Researcher: The target is a HicA family toxin from a type II toxin-antitoxin system, and the binder is an antibody Fv.

Target sequence: MPYKVKVIEKVLTSLGFEKTKKKCAHARWRHPDGRGTTVPNHGCNEIGTGLFRKILKDIYITEDDFHNLI

Starting Fv: VH: EVQLVQSGAEVKKPGSSVKVSCKASGGSFSRYYISWVRQAPGQGLEWMGGIIPIRGRANYAQKFQGRVTITADESTSTAYMELSSLRSEDTAVYYCAREPLYTLLIDIWGQGTLVTVSS VL: NFMLTQPHSVSESPGKTVTISCTRSSGRINAHSLYWYQQRPGSAPTTVIYRADERPSGVPDRFSGSIDSSSNSASLTISGLKTEDEADYYCQSADYDNAAYVFGGGTKLTVL

Predicted structure:
Amino acid sequence: MPYKVKVIEKVLTSLGFEKTKKKCAHARWRHPDGRGTTVPNHGCNEIGTGLFRKILKDIYITEDDFHNLI
Amino acid sequence: EVQLVQSGAEVKKPGSSVKVSCKASGGSFSRYYISWVRQAPGQGLEWMGGIIPIRGRANYAQKFQGRVTITADESTSTAYMELSSLRSEDTAVYYCAREPLYTLLIDIWGQGTLVTVSS
Amino acid sequence: NFMLTQPHSVSESPGKTVTISCTRSSGRINAHSLYWYQQRPGSAPTTVIYRADERPSGVPDRFSGSIDSSSNSASLTISGLKTEDEADYYCQSADYDNAAYVFGGGTKLTVL
Repeated sequence: MPYKVKVIEKVLTSLGFEKTKKKCAHARWRHPDGRGTTVPNHGCNEIGTGLFRKILKDIYITEDDFHNLI
Repeated sequence: EVQLVQSGAEVKKPGSSVKVSCKASGGSFSRYYISWVRQAPGQGLEWMGGIIPIRGRANYAQKFQGRVTITADESTSTAYMELSSLRSEDTAVYYCAREPLYTLLIDIWGQGTLVTVSS
Repeated sequence: NFMLTQPHSVSESPGKTVTISCTRSSGRINAHSLYWYQQRPGSAPTTVIYRADERPSGVPDRFSGSIDSSSNSASLTISGLKTEDEADYYCQSADYDNAAYVFGGGTKLTVL
């Protein structure tokens, strides 16, 4: 299932990530434990499965972990 | 039940190094953040750094940059903190702690390791 | 770079309520990276609050946390104080600019 950008951002925030740098289309998200990922800025757009899986890989959580957080 | 078991107390001379181990028994290790926190006698807690074992890259408090090395061995479920160029003010109890990457909650603390630096 | 300032000590009688403050010196206080730890003498710390107001399993609901944005501070509130609550309490928050964590100086709670 594709997820909206705002859902991804809510999960990242709940895990303690914070936006640190913004570009026109994307923002960098960082965690003090050294994790980081890049997420599109436009909250109503959906993220494709490829980018979704890359984000989960970047932050070292499973899809099941993600589902338990939403 | 998962536990973090640390190596025993050490007495060290100034200028030497100490390497403290932190072994996870009975549970997962690789997809956790393992952090190191010290507490000098009568003082507060001080964060030193941490590592995500599956990622393999540590991050450090600026105060300890250059003197601390944090590593992990996934095959033994053990993290290590090595502090070099020891001084008397490095006398402290050193704790490790574990935090799941899918939550912000530190769920387990090690028992602590007393390191005494004296001549 | 910031500091978290806590009172050095607080005291209160059993059954009463105490509040321990934690004020961030620069940058906005962030609820999602705000923790409280309890440390009894001779013991390792334990987590009593995470994400500013959430309790781990096993922590009594008389422990609560809050954020006050106007004073840039967090508070740990312990109601119905018990003698077993006598301990040191530390807040902790993230320094995102330096990829680090910062502890407050700690507060000794005495239950008289």

Where does the antibody sit?

Modeller: All structures and outcomes here are computed, not measured. Numbering is sequential along each chain; H: and L: mark the antibody's heavy and light chains, and unprefixed residues are the target's. The heavy chain covers P32 to R35, Y60 and D65, and reaches L15 and G16. The light chain meets T13, the G16 to E18 loop, R30 and P32.

Researcher: Taking that as the template, our running best, what happens to binding with H:L101->F/L:H32->V?

Modeller: It probably deteriorates. In CDR-H3, phenylalanine keeps leucine's contacts with R35 and Y60 and adds I61, but the backbone hydrogen bond to R35 disappears. In CDR-L1, valine only grazes T13, where histidine rested. This mutant alone cannot separate the two effects.

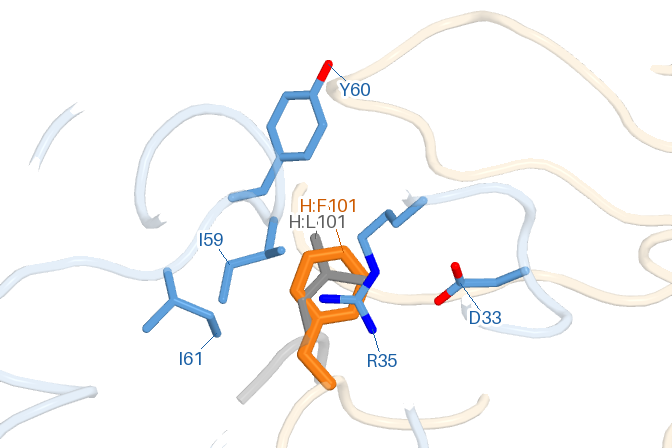
H:L101->F near R35, Y60 and I61, with the old side chain gray, the new one orange and target residues blue. Throughout, dashed lines are the polar contacts of just the one model drawn; the text counts only contacts that most of the models share.

Researcher: Would H:Y33->W/H:N59->D hurt binding?

Modeller: Yes, it's predicted to hurt. Tryptophan in CDR-H1 lies against D33 as tyrosine did. In CDR-H2, aspartate loses asparagine's hydrogen bond to the P32 backbone and most of its contact with D33. Repulsion between the two aspartates is plausible, though neither edit is isolated.

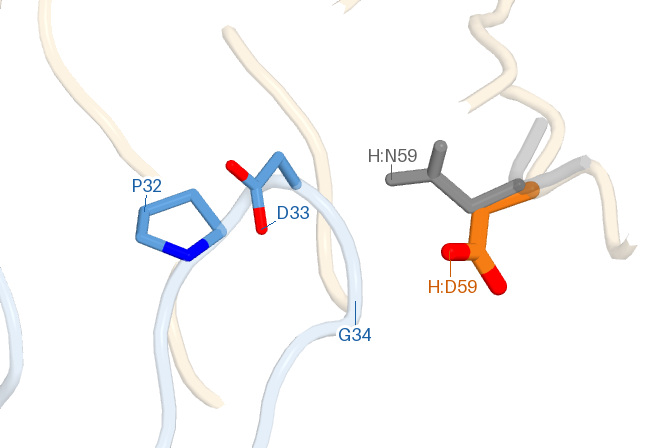
H:N59->D beside P32, D33 and G34.

Researcher: Rank L:H32->V alone against the template: which binds more strongly?

Modeller: Neither; they look equivalent in the predictions. Here valine retains histidine's contact with T13. That points to H:L101->F as the likelier problem in the earlier pair, perhaps because its ring fits less well. The template stays.

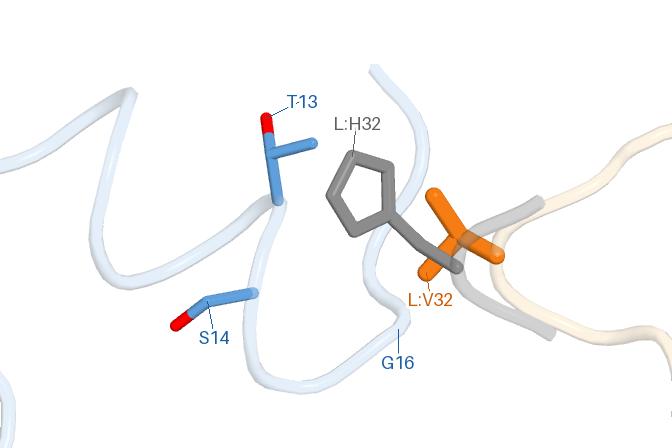
L:H32->V near T13, S14 and G16.

Researcher: Up, down or flat: binding after H:Y33->W/H:I54->V?

Modeller: Flat, as modelled. Tryptophan still meets D33, and the smaller valine in CDR-H2 still reaches Y60. A salt bridge appears between L:R28 and E18 without a net benefit, so neither edit is kept. Since tryptophan seems tolerated, suspicion for the earlier decline falls on H:N59->D.

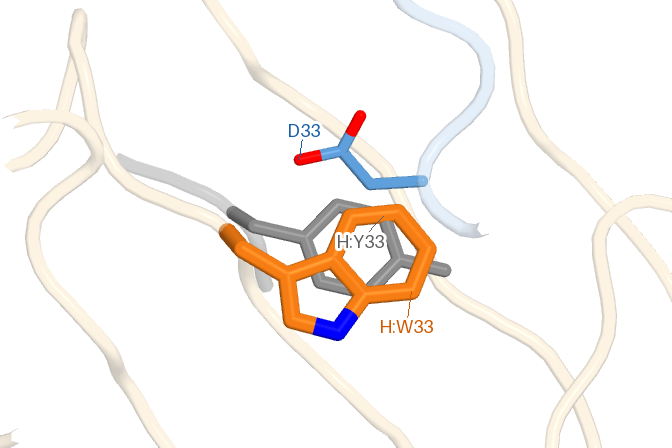
H:Y33->W beside D33.

Researcher: Should I expect H:R55->K/L:H32->K to boost binding?

Modeller: No, expect no change. Lysine at H:55, in CDR-H2, preserves the positive charge and the Y60 contact but gives up G34, including the hydrogen bond to its backbone. That bond may therefore be dispensable. The light-chain lysine touches T13 as histidine did. The template stands.

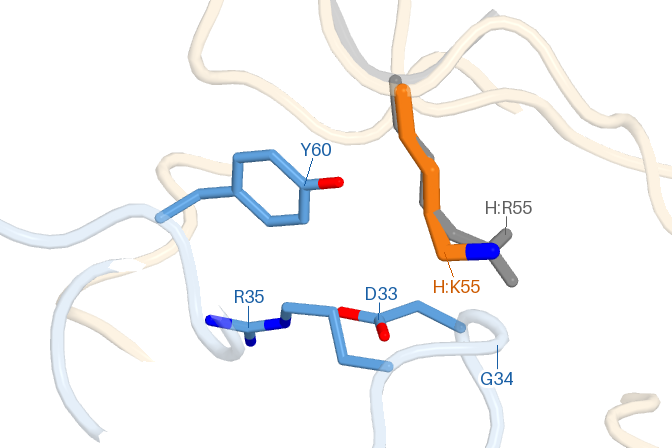
H:R55->K near G34, R35 and Y60.

Researcher: What's H:Y33->A likely to do to binding?

Modeller: Likely nothing. Removing the ring nearly abolishes this position's contact with D33, but H:I52 now meets that residue, and H:N59 shifts its hydrogen bond from the backbone of P32 to that of D33. Neighbours may compensate, or the ring may contribute little. Tyrosine stays.

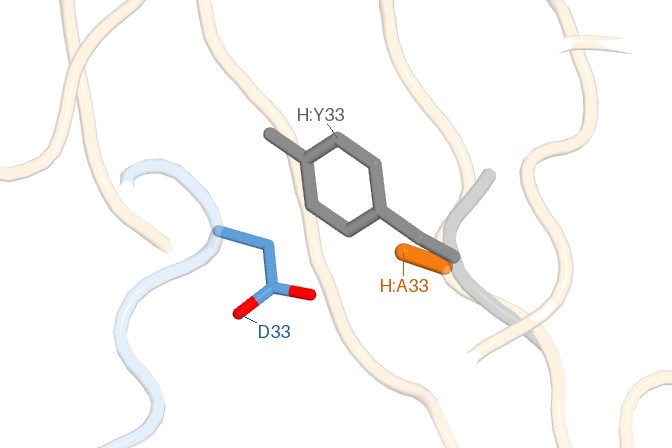
H:Y33->A beside D33.

Researcher: What happens when the binder carries H:Y102->L/L:H32->Y?

Modeller: Binding probably improves, and this mutant becomes the template. In CDR-H3, leucine keeps tyrosine's contact with D65 and adds I61, a natural partner for a branched hydrocarbon. The light-chain tyrosine spans T13 and S14, where histidine met only T13. Elsewhere, the L:D97 backbone gains a hydrogen bond to R30, while H:L101 loses its bond to R35 and its contact with Y60. Better packing may explain the gain, but neither edit can claim it from this comparison.

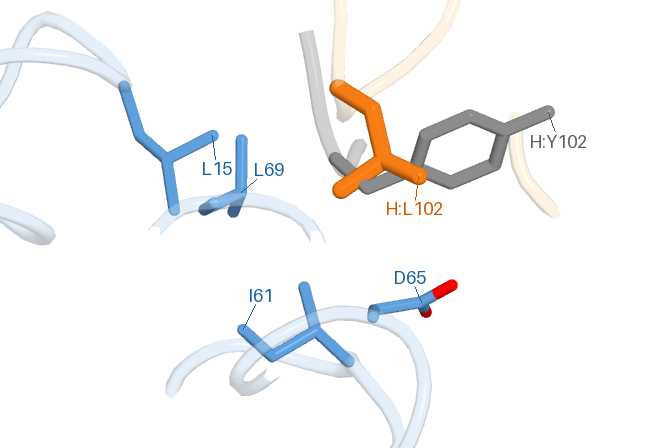
H:Y102->L among L15, I61, D65 and L69.

Researcher: Would H:N59->S/L:Y32->P hurt how this template sticks?

Modeller: Yes, it's predicted to. The shorter serine loses the hydrogen bond to the P32 backbone and hardly reaches D33 or G34. Proline only skims T13 and G16, where tyrosine covered T13 and S14, and it may also constrain the loop. Both patches loosen together, so the blame cannot be divided.

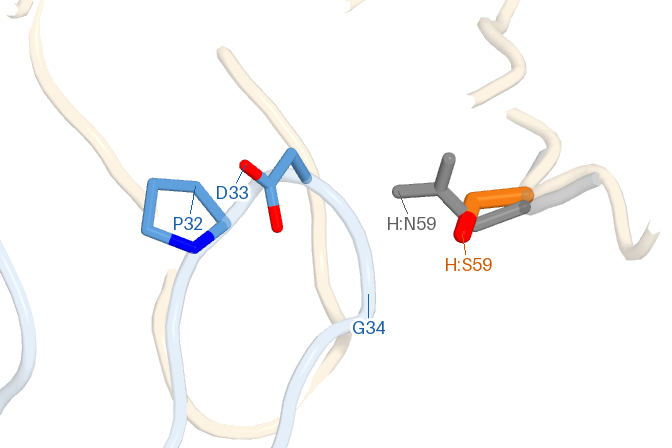
H:N59->S beside P32, D33 and G34.

Researcher: Which binds more strongly, H:R55->L or the template?

Modeller: The template, by prediction. Leucine still touches Y60 but cannot hydrogen-bond to G34 through its side chain. Lysine lost that bond without apparent cost, so the missing positive charge, in the vicinity of acidic D33, is a likelier explanation. H:R31 also trades a hydrogen bond to the Y60 backbone for a salt bridge with D65.

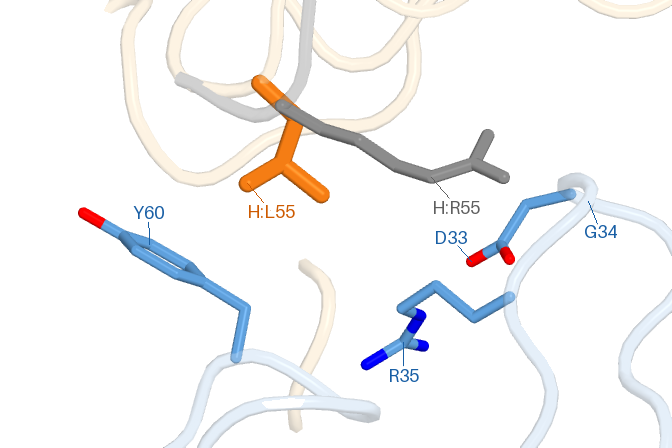
H:R55->L near D33, G34, R35 and Y60.

Researcher: Up, down or flat after H:Y33->K?

Modeller: Predicted binding goes down. Lysine keeps tyrosine's contact with D33, adds a salt bridge to it and hydrogen-bonds to H31. However, it also brings its charge close to positive R35, and H:L101 loses contact with that arginine. Repulsion and the cost of shielding a charge from water may outweigh the new bonds, which would fit the tolerance of uncharged alanine and tryptophan.

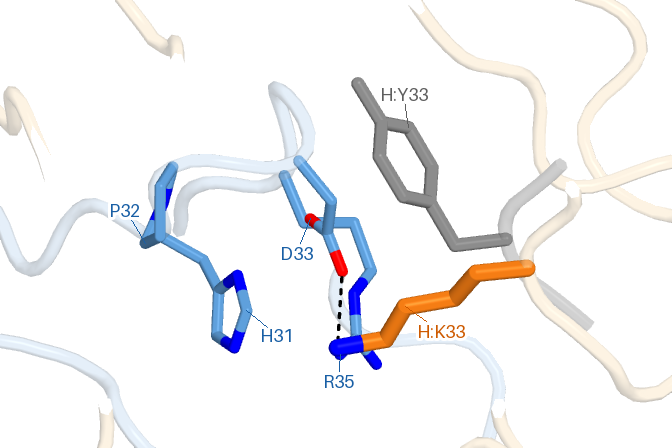
H:Y33->K among H31, P32, D33 and R35.

Researcher: Should I expect a boost from H:R55->Y?

Modeller: No, expect a decline. Like leucine, tyrosine keeps Y60 but loses both the charge and the G34 hydrogen bond. H:R31 makes the same trade as before, and H:N59 moves its hydrogen bond from P32 to D33. Simply covering Y60 seems insufficient, so arginine stays.

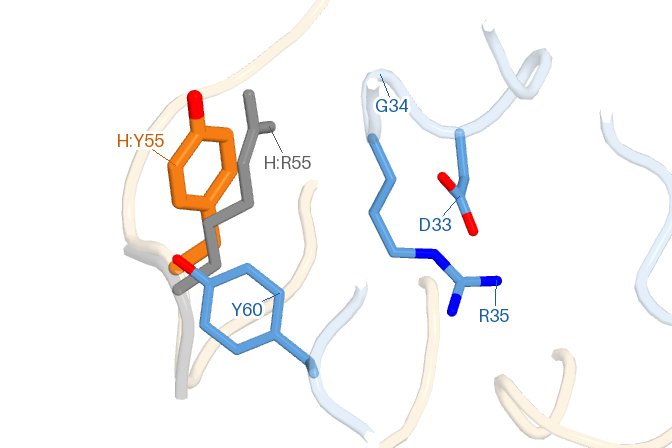
H:R55->Y near D33, G34, R35 and Y60.

Researcher: What's H:I106->V/L:S33->M likely to do to binding?

Modeller: Likely enhance it, and both edits enter the template. Serine in CDR-L1 had no lasting target contact, whereas the long, flexible methionine reaches G16 and P32, whose ring offers a nonpolar surface. L:A100 gains a backbone-to-backbone hydrogen bond with P32, although H:L104 lets go of G16. Neither residue at H:106, in CDR-H3, holds a target contact. Methionine is the more visible explanation, but an indirect contribution from valine remains possible.

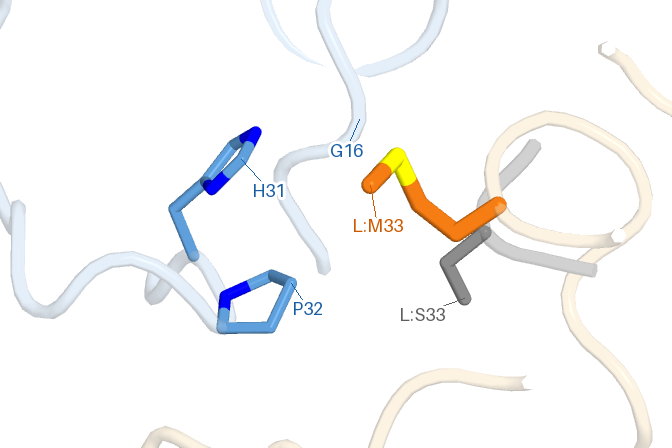
L:S33->M near G16, H31 and P32.

Researcher: What happens to binding with L:Y32->H?

Modeller: It probably stays level. Restoring histidine keeps T13 and drops S14, so that extra contact seems to matter little here. This suggests that H:Y102->L drove the earlier paired gain, though the neighbouring position has changed since. The template keeps tyrosine.

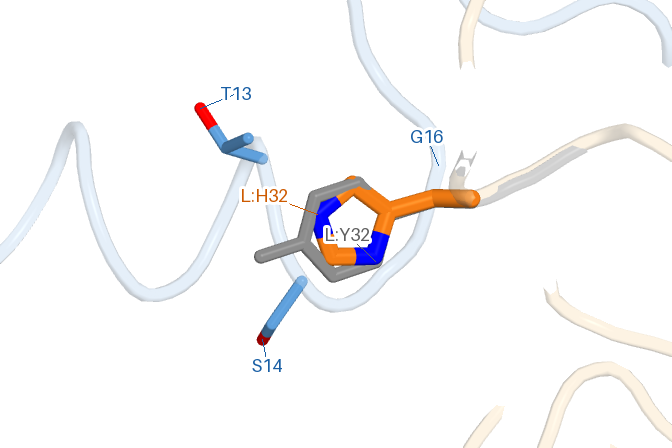
L:Y32->H near T13, S14 and G16.

Researcher: Would H:R55->K on its own hurt?

Modeller: No, likely no real effect. This time lysine reproduces arginine's hydrogen bond to G34 along with its contacts with R35 and Y60. Lysine is thus tolerated with or without that bond, supporting the inference that a long, positive side chain is what matters. The template is unchanged.

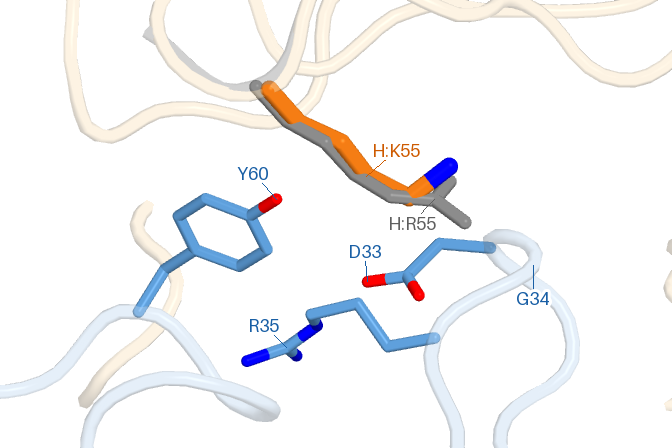
H:R55->K beside D33, G34, R35 and Y60.

Researcher: How does H:P100->D rank against the template?

Modeller: The mutant appears stronger in the predictions and is carried forward. Neither proline nor aspartate at this CDR-H3 position stays in touch with the target, so direct contacts don't explain it. Elsewhere, L:D97 gains a salt bridge with R30, L:M33 reaches H31, and H:L101 leaves R35. Replacing the rigid proline might let the loops settle differently, but that is conjecture.

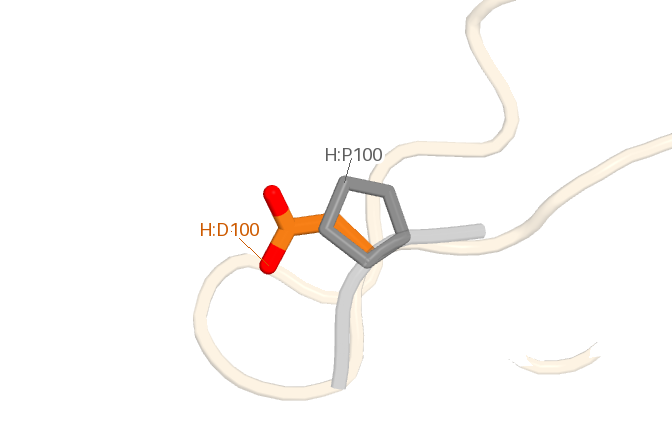
H:P100->D, with no target residue close enough to be drawn.

Researcher: Which design comes out best overall?

Modeller: The one carrying H:P100->D/H:Y102->L/H:I106->V/L:H32->Y/L:S33->M. It is predicted to bind far better than the starting Fv, and its interface is modelled with confidence.

Final Fv: VH: EVQLVQSGAEVKKPGSSVKVSCKASGGSFSRYYISWVRQAPGQGLEWMGGIIPIRGRANYAQKFQGRVTITADESTSTAYMELSSLRSEDTAVYYCAREDLLTLLVDIWGQGTLVTVSS VL: NFMLTQPHSVSESPGKTVTISCTRSSGRINAYMLYWYQQRPGSAPTTVIYRADERPSGVPDRFSGSIDSSSNSASLTISGLKTEDEADYYCQSADYDNAAYVFGGGTKLTVL

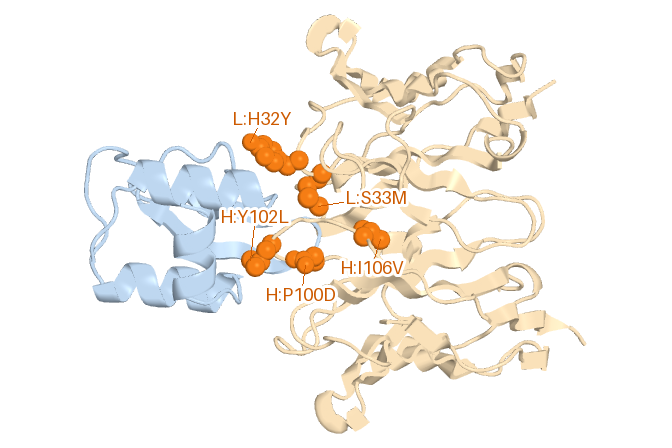
The whole final complex, with the target pale blue, the binder pale orange and side chains that differ from the start as orange spheres.

Researcher: What does this target want from a binder?

Modeller: The predictions favor surrounding the stretch from R30 to R35. H:N59 and L:A100 hydrogen-bond to the P32 backbone, while L:M33, L:A94, L:Y96 and L:Y101 gather around that proline, and acidic L:D97 pairs with R30. The aromatic L:Y96 also covers G16 to E18, though no mutant tests it. Toward the other side, H:I54 and H:R55 meet Y60, and H:R31 pairs with D65.

They favor arginine or lysine at H:55 and retaining asparagine at H:59. They also favor leucine at H:102 against I61 and methionine at L:33 against P32, each introduced alongside another edit, and aspartate over proline at H:100, which seems to act indirectly. L:32 accepts histidine, tyrosine, valine or lysine, and H:33 tolerates both small and large uncharged residues.

They disfavor leucine or tyrosine at H:55, and lysine at H:33 despite its salt bridge. On the less direct evidence of paired edits, they also argue against aspartate or serine at H:59, phenylalanine at H:101 and proline at L:32.